# Nanobody substitutions against UPF0237 protein DDW16_04025

The target is UPF0237 protein DDW16_04025, from Bacillota.

Target sequence: MNVKAIVSVIGKDNVGIIAKVSAYLSEIGGNIEDISQTLMQGYFVMIALVDFNKAEVHFAEIEKHFEEMGKKLGLSIRLQREEIFNAMHRI

Starting nanobody, numbered sequentially like the target: QVQLVESGGGLVQPRGSLRLSCAASGFTSSILLMSWYRQAPGKEREMVSTINIKNGNTNYSDSVKGRFTISRDNAKNTVYLHMNSLKPEDTAVYYCNAITRKSVPWGQGTQVTVSS

All structures and binding effects here are computed predictions, not experimental measurements.

## Trial 1: asparagine 52 to leucine, isoleucine 99 to tyrosine

The binder's Asn52, in CDR2, hydrogen-bonds to target Asp34 and the backbone of Ile35. Its Ile99, in CDR3, rests against target Ile18 and Ile35.

The modelled interface deteriorates, and no reliable pose emerges. Leucine cannot make those hydrogen bonds and tyrosine may be too bulky, so either could be responsible. The starting design remains the template, the best design so far.

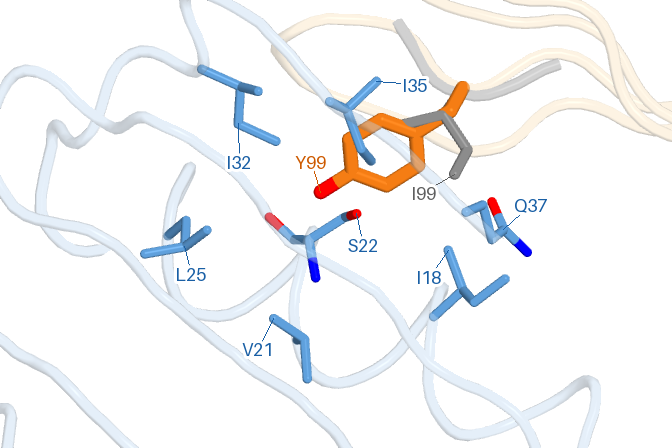
Isoleucine 99 to tyrosine, overlaid on the earlier pose near target Ile18, Ser22 and Ile35, with the old side chain gray, the new one orange and target residues blue. Throughout, dashed lines are the polar contacts of just the one model drawn; some don't hold up in repeat predictions, and the text doesn't count them.

## Trial 2: leucine 32 to isoleucine, asparagine 59 to leucine

In CDR1, Leu32 touches target Ile32. In CDR2, Asn59 hydrogen-bonds to the backbone of target Gln37 and lies against Thr38.

Predicted affinity is essentially unchanged. In a shifted pose, the binder's Ile32 touches target Ile32 and Ile35, and Leu59 meets target Leu39 and Phe44. These gains may be offset by the lost hydrogen bond and lost framework contacts with target Val15. Neither substitution is kept.

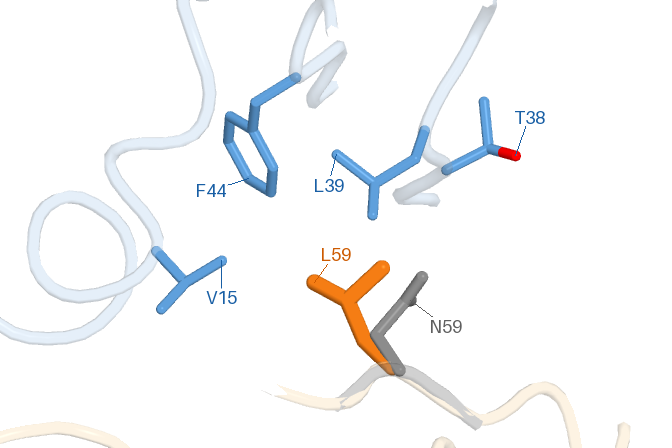
Asparagine 59 to leucine near target Thr38, Leu39 and Phe44, with the old binder overlaid on the new pose.

## Trial 3: asparagine 57 to glutamate

Asn57, in CDR2, has no consistent contact with the target.

The modelled interface holds about level. Glutamate only grazes target Ser36, probably too peripheral a contact to matter, while the binder's Arg101 loses a hydrogen bond to target Asn31. The template stands.

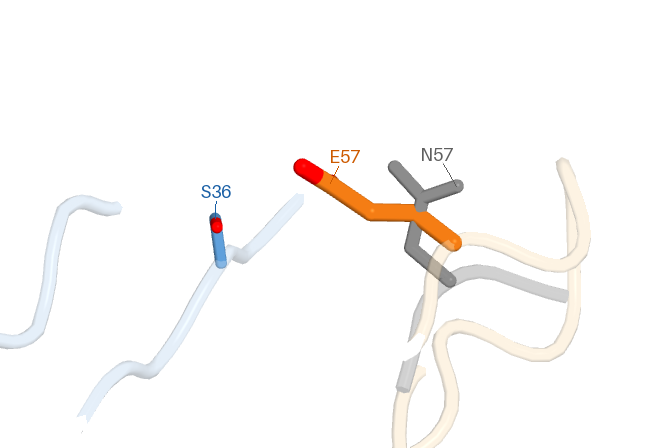
Asparagine 57 to glutamate beside target Ser36.

## Trial 4: asparagine 52 to tryptophan, valine 104 to leucine

Asn52 hydrogen-bonds to target Asp34 and Ile35, while Val104, in CDR3, sits against Ala19 on a target helix.

Predicted affinity decreases, with no dependable pose, and the pair is dropped. Both replacements of Asn52 remove its amide, suggesting that it matters, though neither is tested alone.

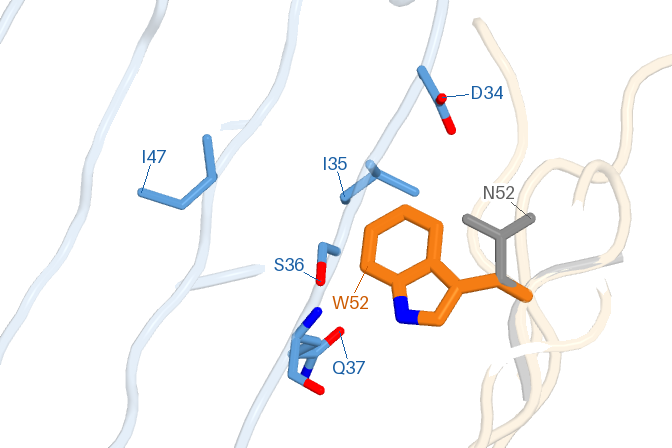
Asparagine 52 to tryptophan, overlaid on the earlier pose near target Asp34, Ile35 and Gln37.

## Trial 5: isoleucine 99 to valine

Ile99 contacts target Ile18, on the helix, and Ile35, on a strand.

The modelled interface improves greatly, and this variant becomes the template. Val99 lies against target Ser22 in a shifted pose. The binder's Leu32 reaches target Ile35, Asn59 hydrogen-bonds to target Gln37, and framework Tyr37 moves from target Val15 to Gly16. Removing one carbon probably lets the whole binder settle into a better fit.

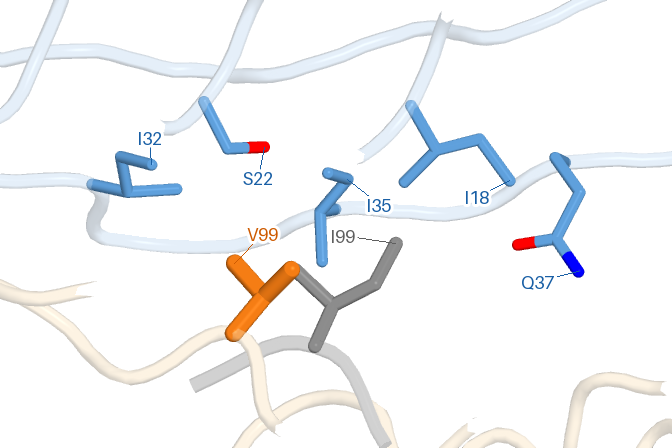
Isoleucine 99 to valine among target Ile18, Ser22, Ile32 and Ile35.

## Trial 6: leucine 33 to glutamate

Leu33, in CDR1, makes a hydrophobic contact with target Ile35.

Predicted affinity decreases sharply, and the variant has no credible pose. Burying a carboxylate against a nonpolar side chain is costly, which is the likely cause. Leucine stays.

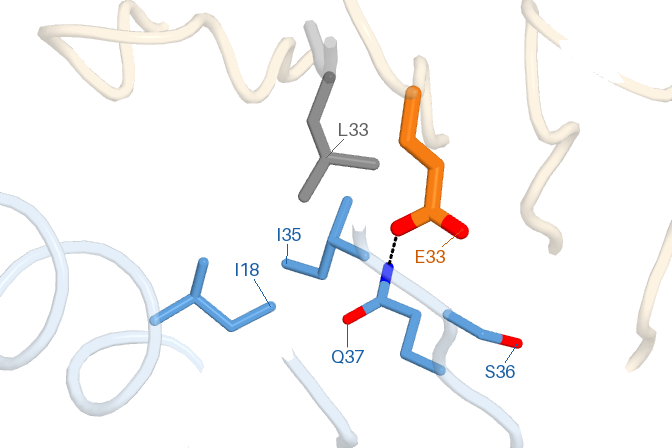
Leucine 33 to glutamate near target Ile18, Ile35 and Gln37.

## Trial 7: leucine 33 to tryptophan, asparagine 59 to serine

Leu33 rests on target Ile35, and Asn59 both touches and hydrogen-bonds to target Gln37.

The modelled interface deteriorates badly, leaving the pose uncertain. Tryptophan is hydrophobic but may not fit, and serine may be too short to reach target Gln37. Both are discarded.

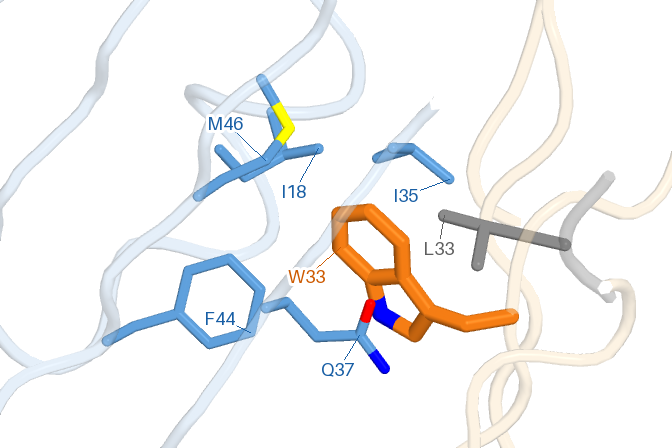
Leucine 33 to tryptophan near target Ile18, Ile35, Phe44 and Met46.

## Trial 8: leucine 33 to isoleucine, arginine 101 to threonine

Leu33 contacts target Ile35. Arg101, in CDR3, shares a backbone-to-backbone hydrogen bond with target Ile32.

Predicted affinity increases, and both substitutions enter the template. Ile33 retains the contact with target Ile35, while Thr101 keeps the backbone bond and also nestles against target Ile32. The binder's Met47 gains a contact with target Val15, and Asn52 a hydrogen bond to target Gln37. Compact, branched side chains may fit better, but the credit cannot be divided.

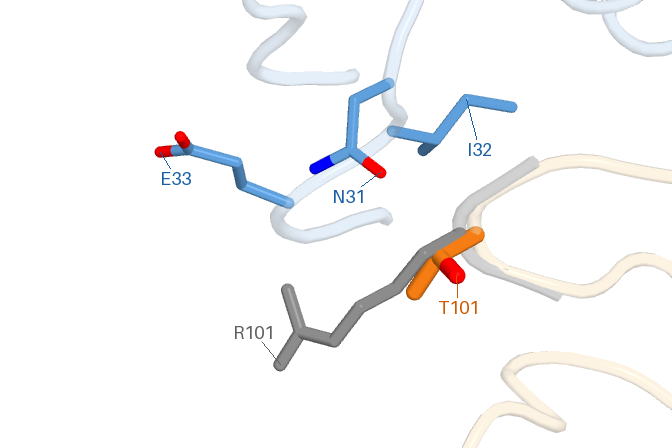
Arginine 101 to threonine beside target Asn31, Ile32 and Glu33.

## Trial 9: valine 99 to threonine, valine 104 to histidine

Both valines face the target helix: Val99 touches Ser22, and Val104 touches Ser22 and Ala23.

A large decrease in predicted affinity follows, so the template is retained. Thr99 still touches target Ser22, while His104 contacts target Ala19 and Ser22 and hydrogen-bonds to the latter. The contacts do not explain the loss, although burying two more polar side chains may cost more than one hydrogen bond repays.

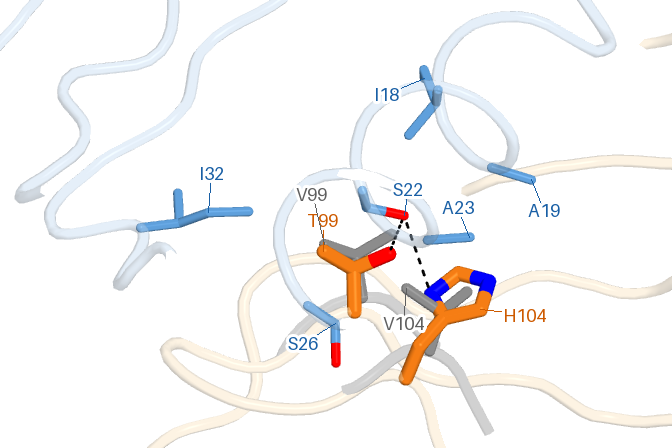
Valine 99 to threonine and valine 104 to histidine near target Ala19, Ser22 and Ala23.

## Trial 10: lysine 54 to isoleucine, asparagine 59 to arginine

The binder's Lys54, in CDR2, forms a salt bridge with target Asp34, and Asn59 hydrogen-bonds to target Gln37.

The modelled interface deteriorates severely, and the binder cannot be placed reliably. Isoleucine cannot form the salt bridge, and arginine may be too long for asparagine's place. Either could account for the loss, and neither is kept.

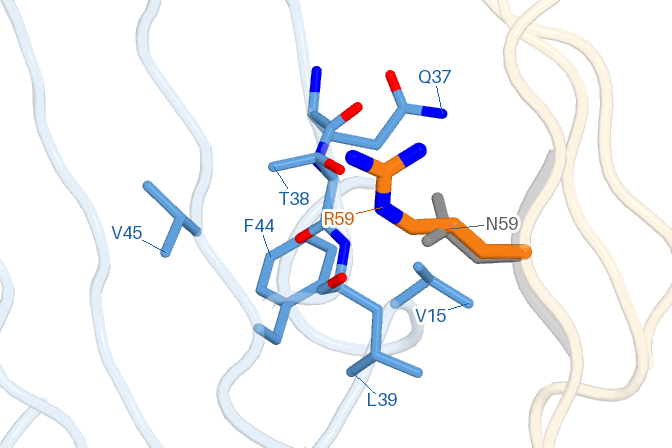
Asparagine 59 to arginine, overlaid on the earlier pose near target Val15, Gln37, Leu39 and Phe44.

## Trial 11: threonine 50 to arginine, valine 99 to leucine

Thr50, in CDR2, only brushes target Gln37, and Val99 lies against target Ser22.

Predicted affinity decreases steeply, without a trustworthy pose. Leucine restores the bulk removed in trial 5, and arginine may force a long, charged side chain into a tight space. The template is unchanged.

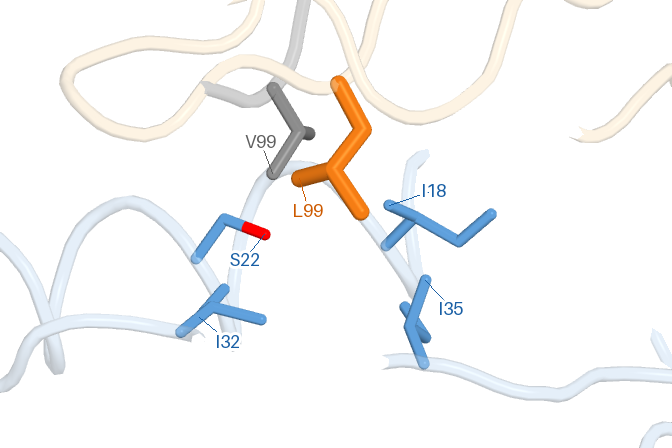
Valine 99 to leucine among target Ile18, Ser22, Ile32 and Ile35.

## Trial 12: isoleucine 33 to arginine, valine 99 to serine

Ile33 touches target Ile35, and Val99 touches target Ser22.

The modelled interface deteriorates markedly and has no settled pose, so both are set aside. Arginine may repeat glutamate's problem of charge on a nonpolar patch. Serine may be too small or polar to replace valine.

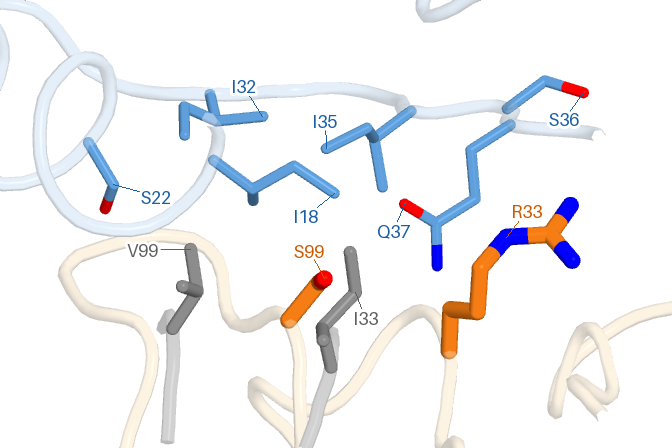
Isoleucine 33 to arginine and valine 99 to serine near target Ile18, Ser22 and Ile35.

## Trial 13: asparagine 97 to isoleucine, valine 104 to isoleucine

In CDR3, Asn97 skims target Ala19, while Val104 rests on target Ser22 and Ala23.

Predicted affinity decreases substantially, and no convincing pose is found. Small helix residues let the binder approach closely, perhaps leaving little room for either isoleucine. The template stays.

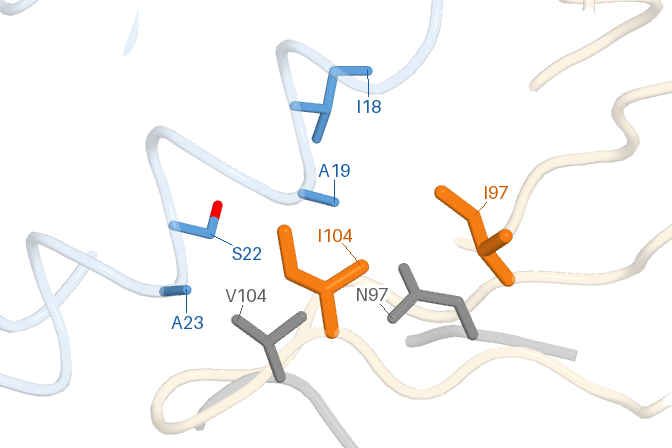
Asparagine 97 and valine 104, each changed to isoleucine, near target Ala19, Ser22 and Ala23.

## Trial 14: threonine 101 to methionine

Thr101 lies against target Ile32 and shares a backbone hydrogen bond with it.

The modelled interface deteriorates. Met101 keeps the hydrogen bond but loses the packing, suggesting that a long, flexible side chain has nowhere useful to sit. Threonine is retained.

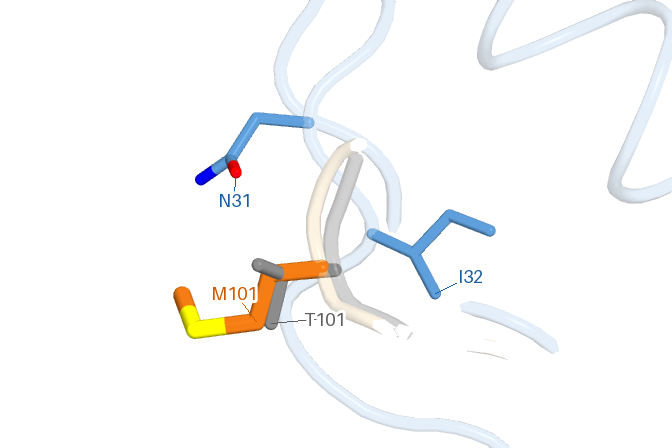
Threonine 101 to methionine beside target Asn31 and Ile32.

## Trial 15: threonine 50 to valine, threonine 101 to serine

Thr50 makes marginal contact with target Gln37, and Thr101 has both packing and a backbone bond with target Ile32.

Predicted affinity increases, making this the new template. Val50 lightly touches target Val15, Ile18 and Gln37, so exchanging a hydroxyl for a methyl may suit these largely nonpolar surroundings. Ser101 keeps only the backbone bond, suggesting that threonine's packing is dispensable. Neither substitution is tested alone.

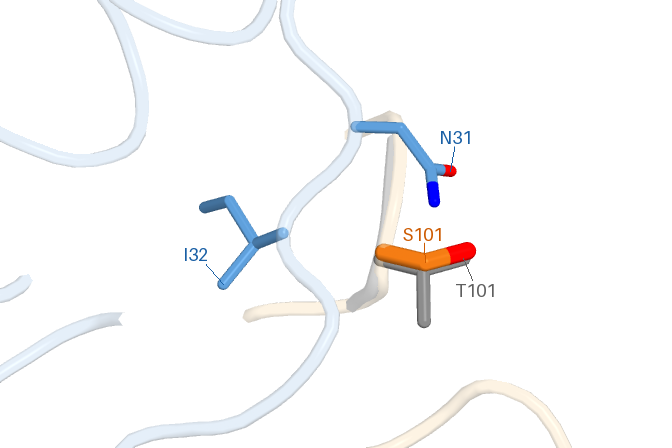
Threonine 101 to serine beside target Asn31 and Ile32.

## Trial 16: isoleucine 33 to serine

Ile33 now contacts both Ile18 and Ile35 of the target.

The modelled interface deteriorates greatly. Ser33 hydrogen-bonds to target Gln37, but the pose shifts and the binder's Tyr37 and Met47 lose their contacts with target Gly16. One polar bond apparently cannot replace the hydrophobic anchor, and isoleucine stays.

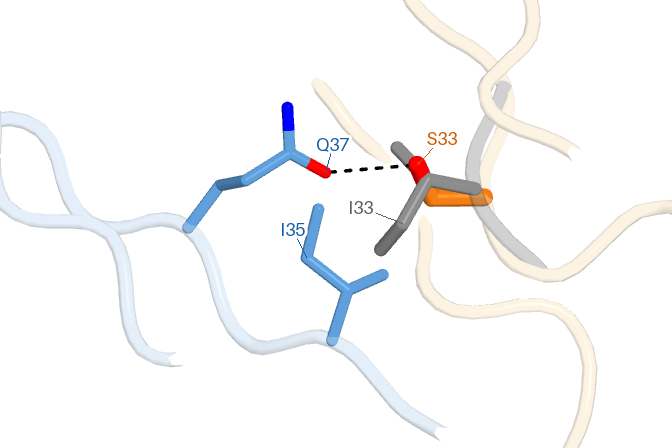
Isoleucine 33 to serine near target Ile35 and Gln37, with the old binder overlaid on the new pose.

## Trial 17: isoleucine 33 to asparagine, serine 101 to arginine

Ile33 spans target Ile18 and Ile35, and Ser101 makes the backbone bond to target Ile32.

Predicted affinity decreases heavily, and the pair is rejected. In a shifted pose, Asn33 keeps only target Ile35, while Arg101 loses the backbone bond and just grazes target Ser22, Asn31, Ile32 and Glu33. Arginine makes that bond in an earlier template, so the polar residue at 33 may be what displaces the binder.

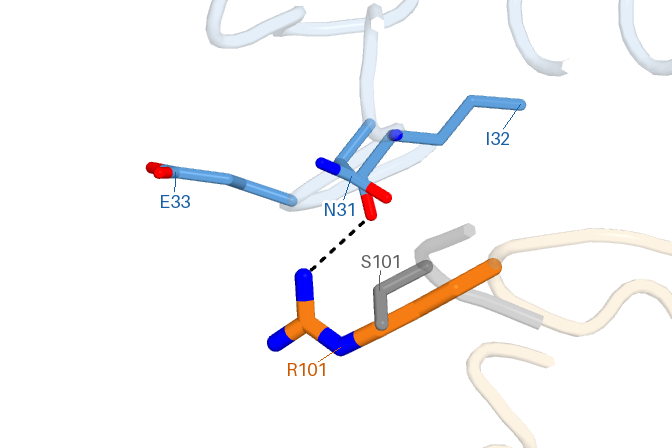
Serine 101 to arginine beside target Asn31, Ile32 and Glu33.

## Trial 18: asparagine 59 to leucine, valine 104 to isoleucine

Asn59 touches target Val15 and Leu39 and hydrogen-bonds to Gln37. Val104 sits on target Ser22 and Ala23.

The modelled interface deteriorates sharply, with no reliable pose, and the template stands. Leu59 is tolerated in trial 2, but in a different pose. Here, the loss of asparagine's hydrogen bond or crowding by Ile104 could be responsible.

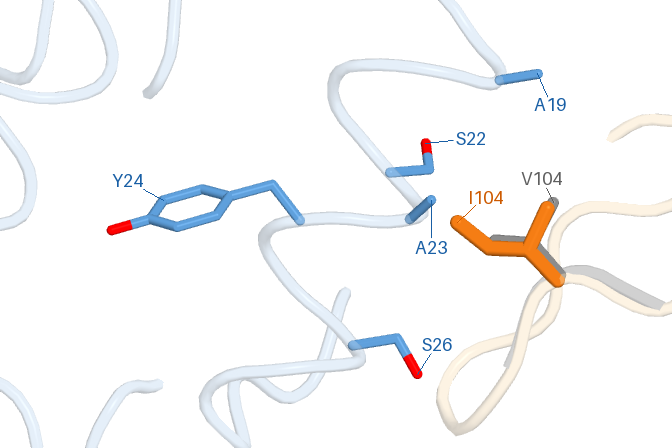
Valine 104 to isoleucine, overlaid on the earlier pose near target Ala19, Ser22 and Ala23.

## The resulting design

The best design comes from trial 15 and carries leucine 33 to isoleucine, threonine 50 to valine, isoleucine 99 to valine and arginine 101 to serine. Its interface is confidently modelled, and its predicted affinity is far above the starting design's.

Final sequence: QVQLVESGGGLVQPRGSLRLSCAASGFTSSILIMSWYRQAPGKEREMVSVINIKNGNTNYSDSVKGRFTISRDNAKNTVYLHMNSLKPEDTAVYYCNAVTSKSVPWGQGTQVTVSS

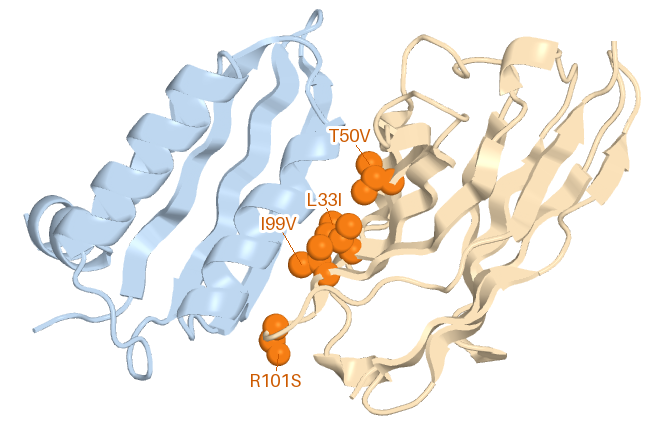
The whole final complex, with the target pale blue, the binder pale orange and side chains that differ from the start as orange spheres.

## What this target wants from a binder

The predictions favor compact, nonpolar side chains against the target's helix and neighboring strand. The clearest evidence, from single substitutions, supports valine at binder position 99, facing target Ser22, and a medium-sized aliphatic residue at 33, against target Ile18 and Ile35. At 101, they favor a short residue that preserves the backbone bond to target Ile32.

Paired substitutions give weaker support for valine at 50, valine at 104 against target Ser22 and Ala23, and asparagines at 52 and 59 to hydrogen-bond with target Ile35 and Gln37. The binder's Leu32 also touches target Ile32, and framework Tyr37 and Met47 cover target Val15 and Gly16.

Two like-charge pairs remain untested: binder Asp62 near target Asp13, and binder Lys102 near target Lys54. The predictions argue against polar or charged residues at 33 and, more tentatively, against larger or more polar replacements for the valines at 99 and 104.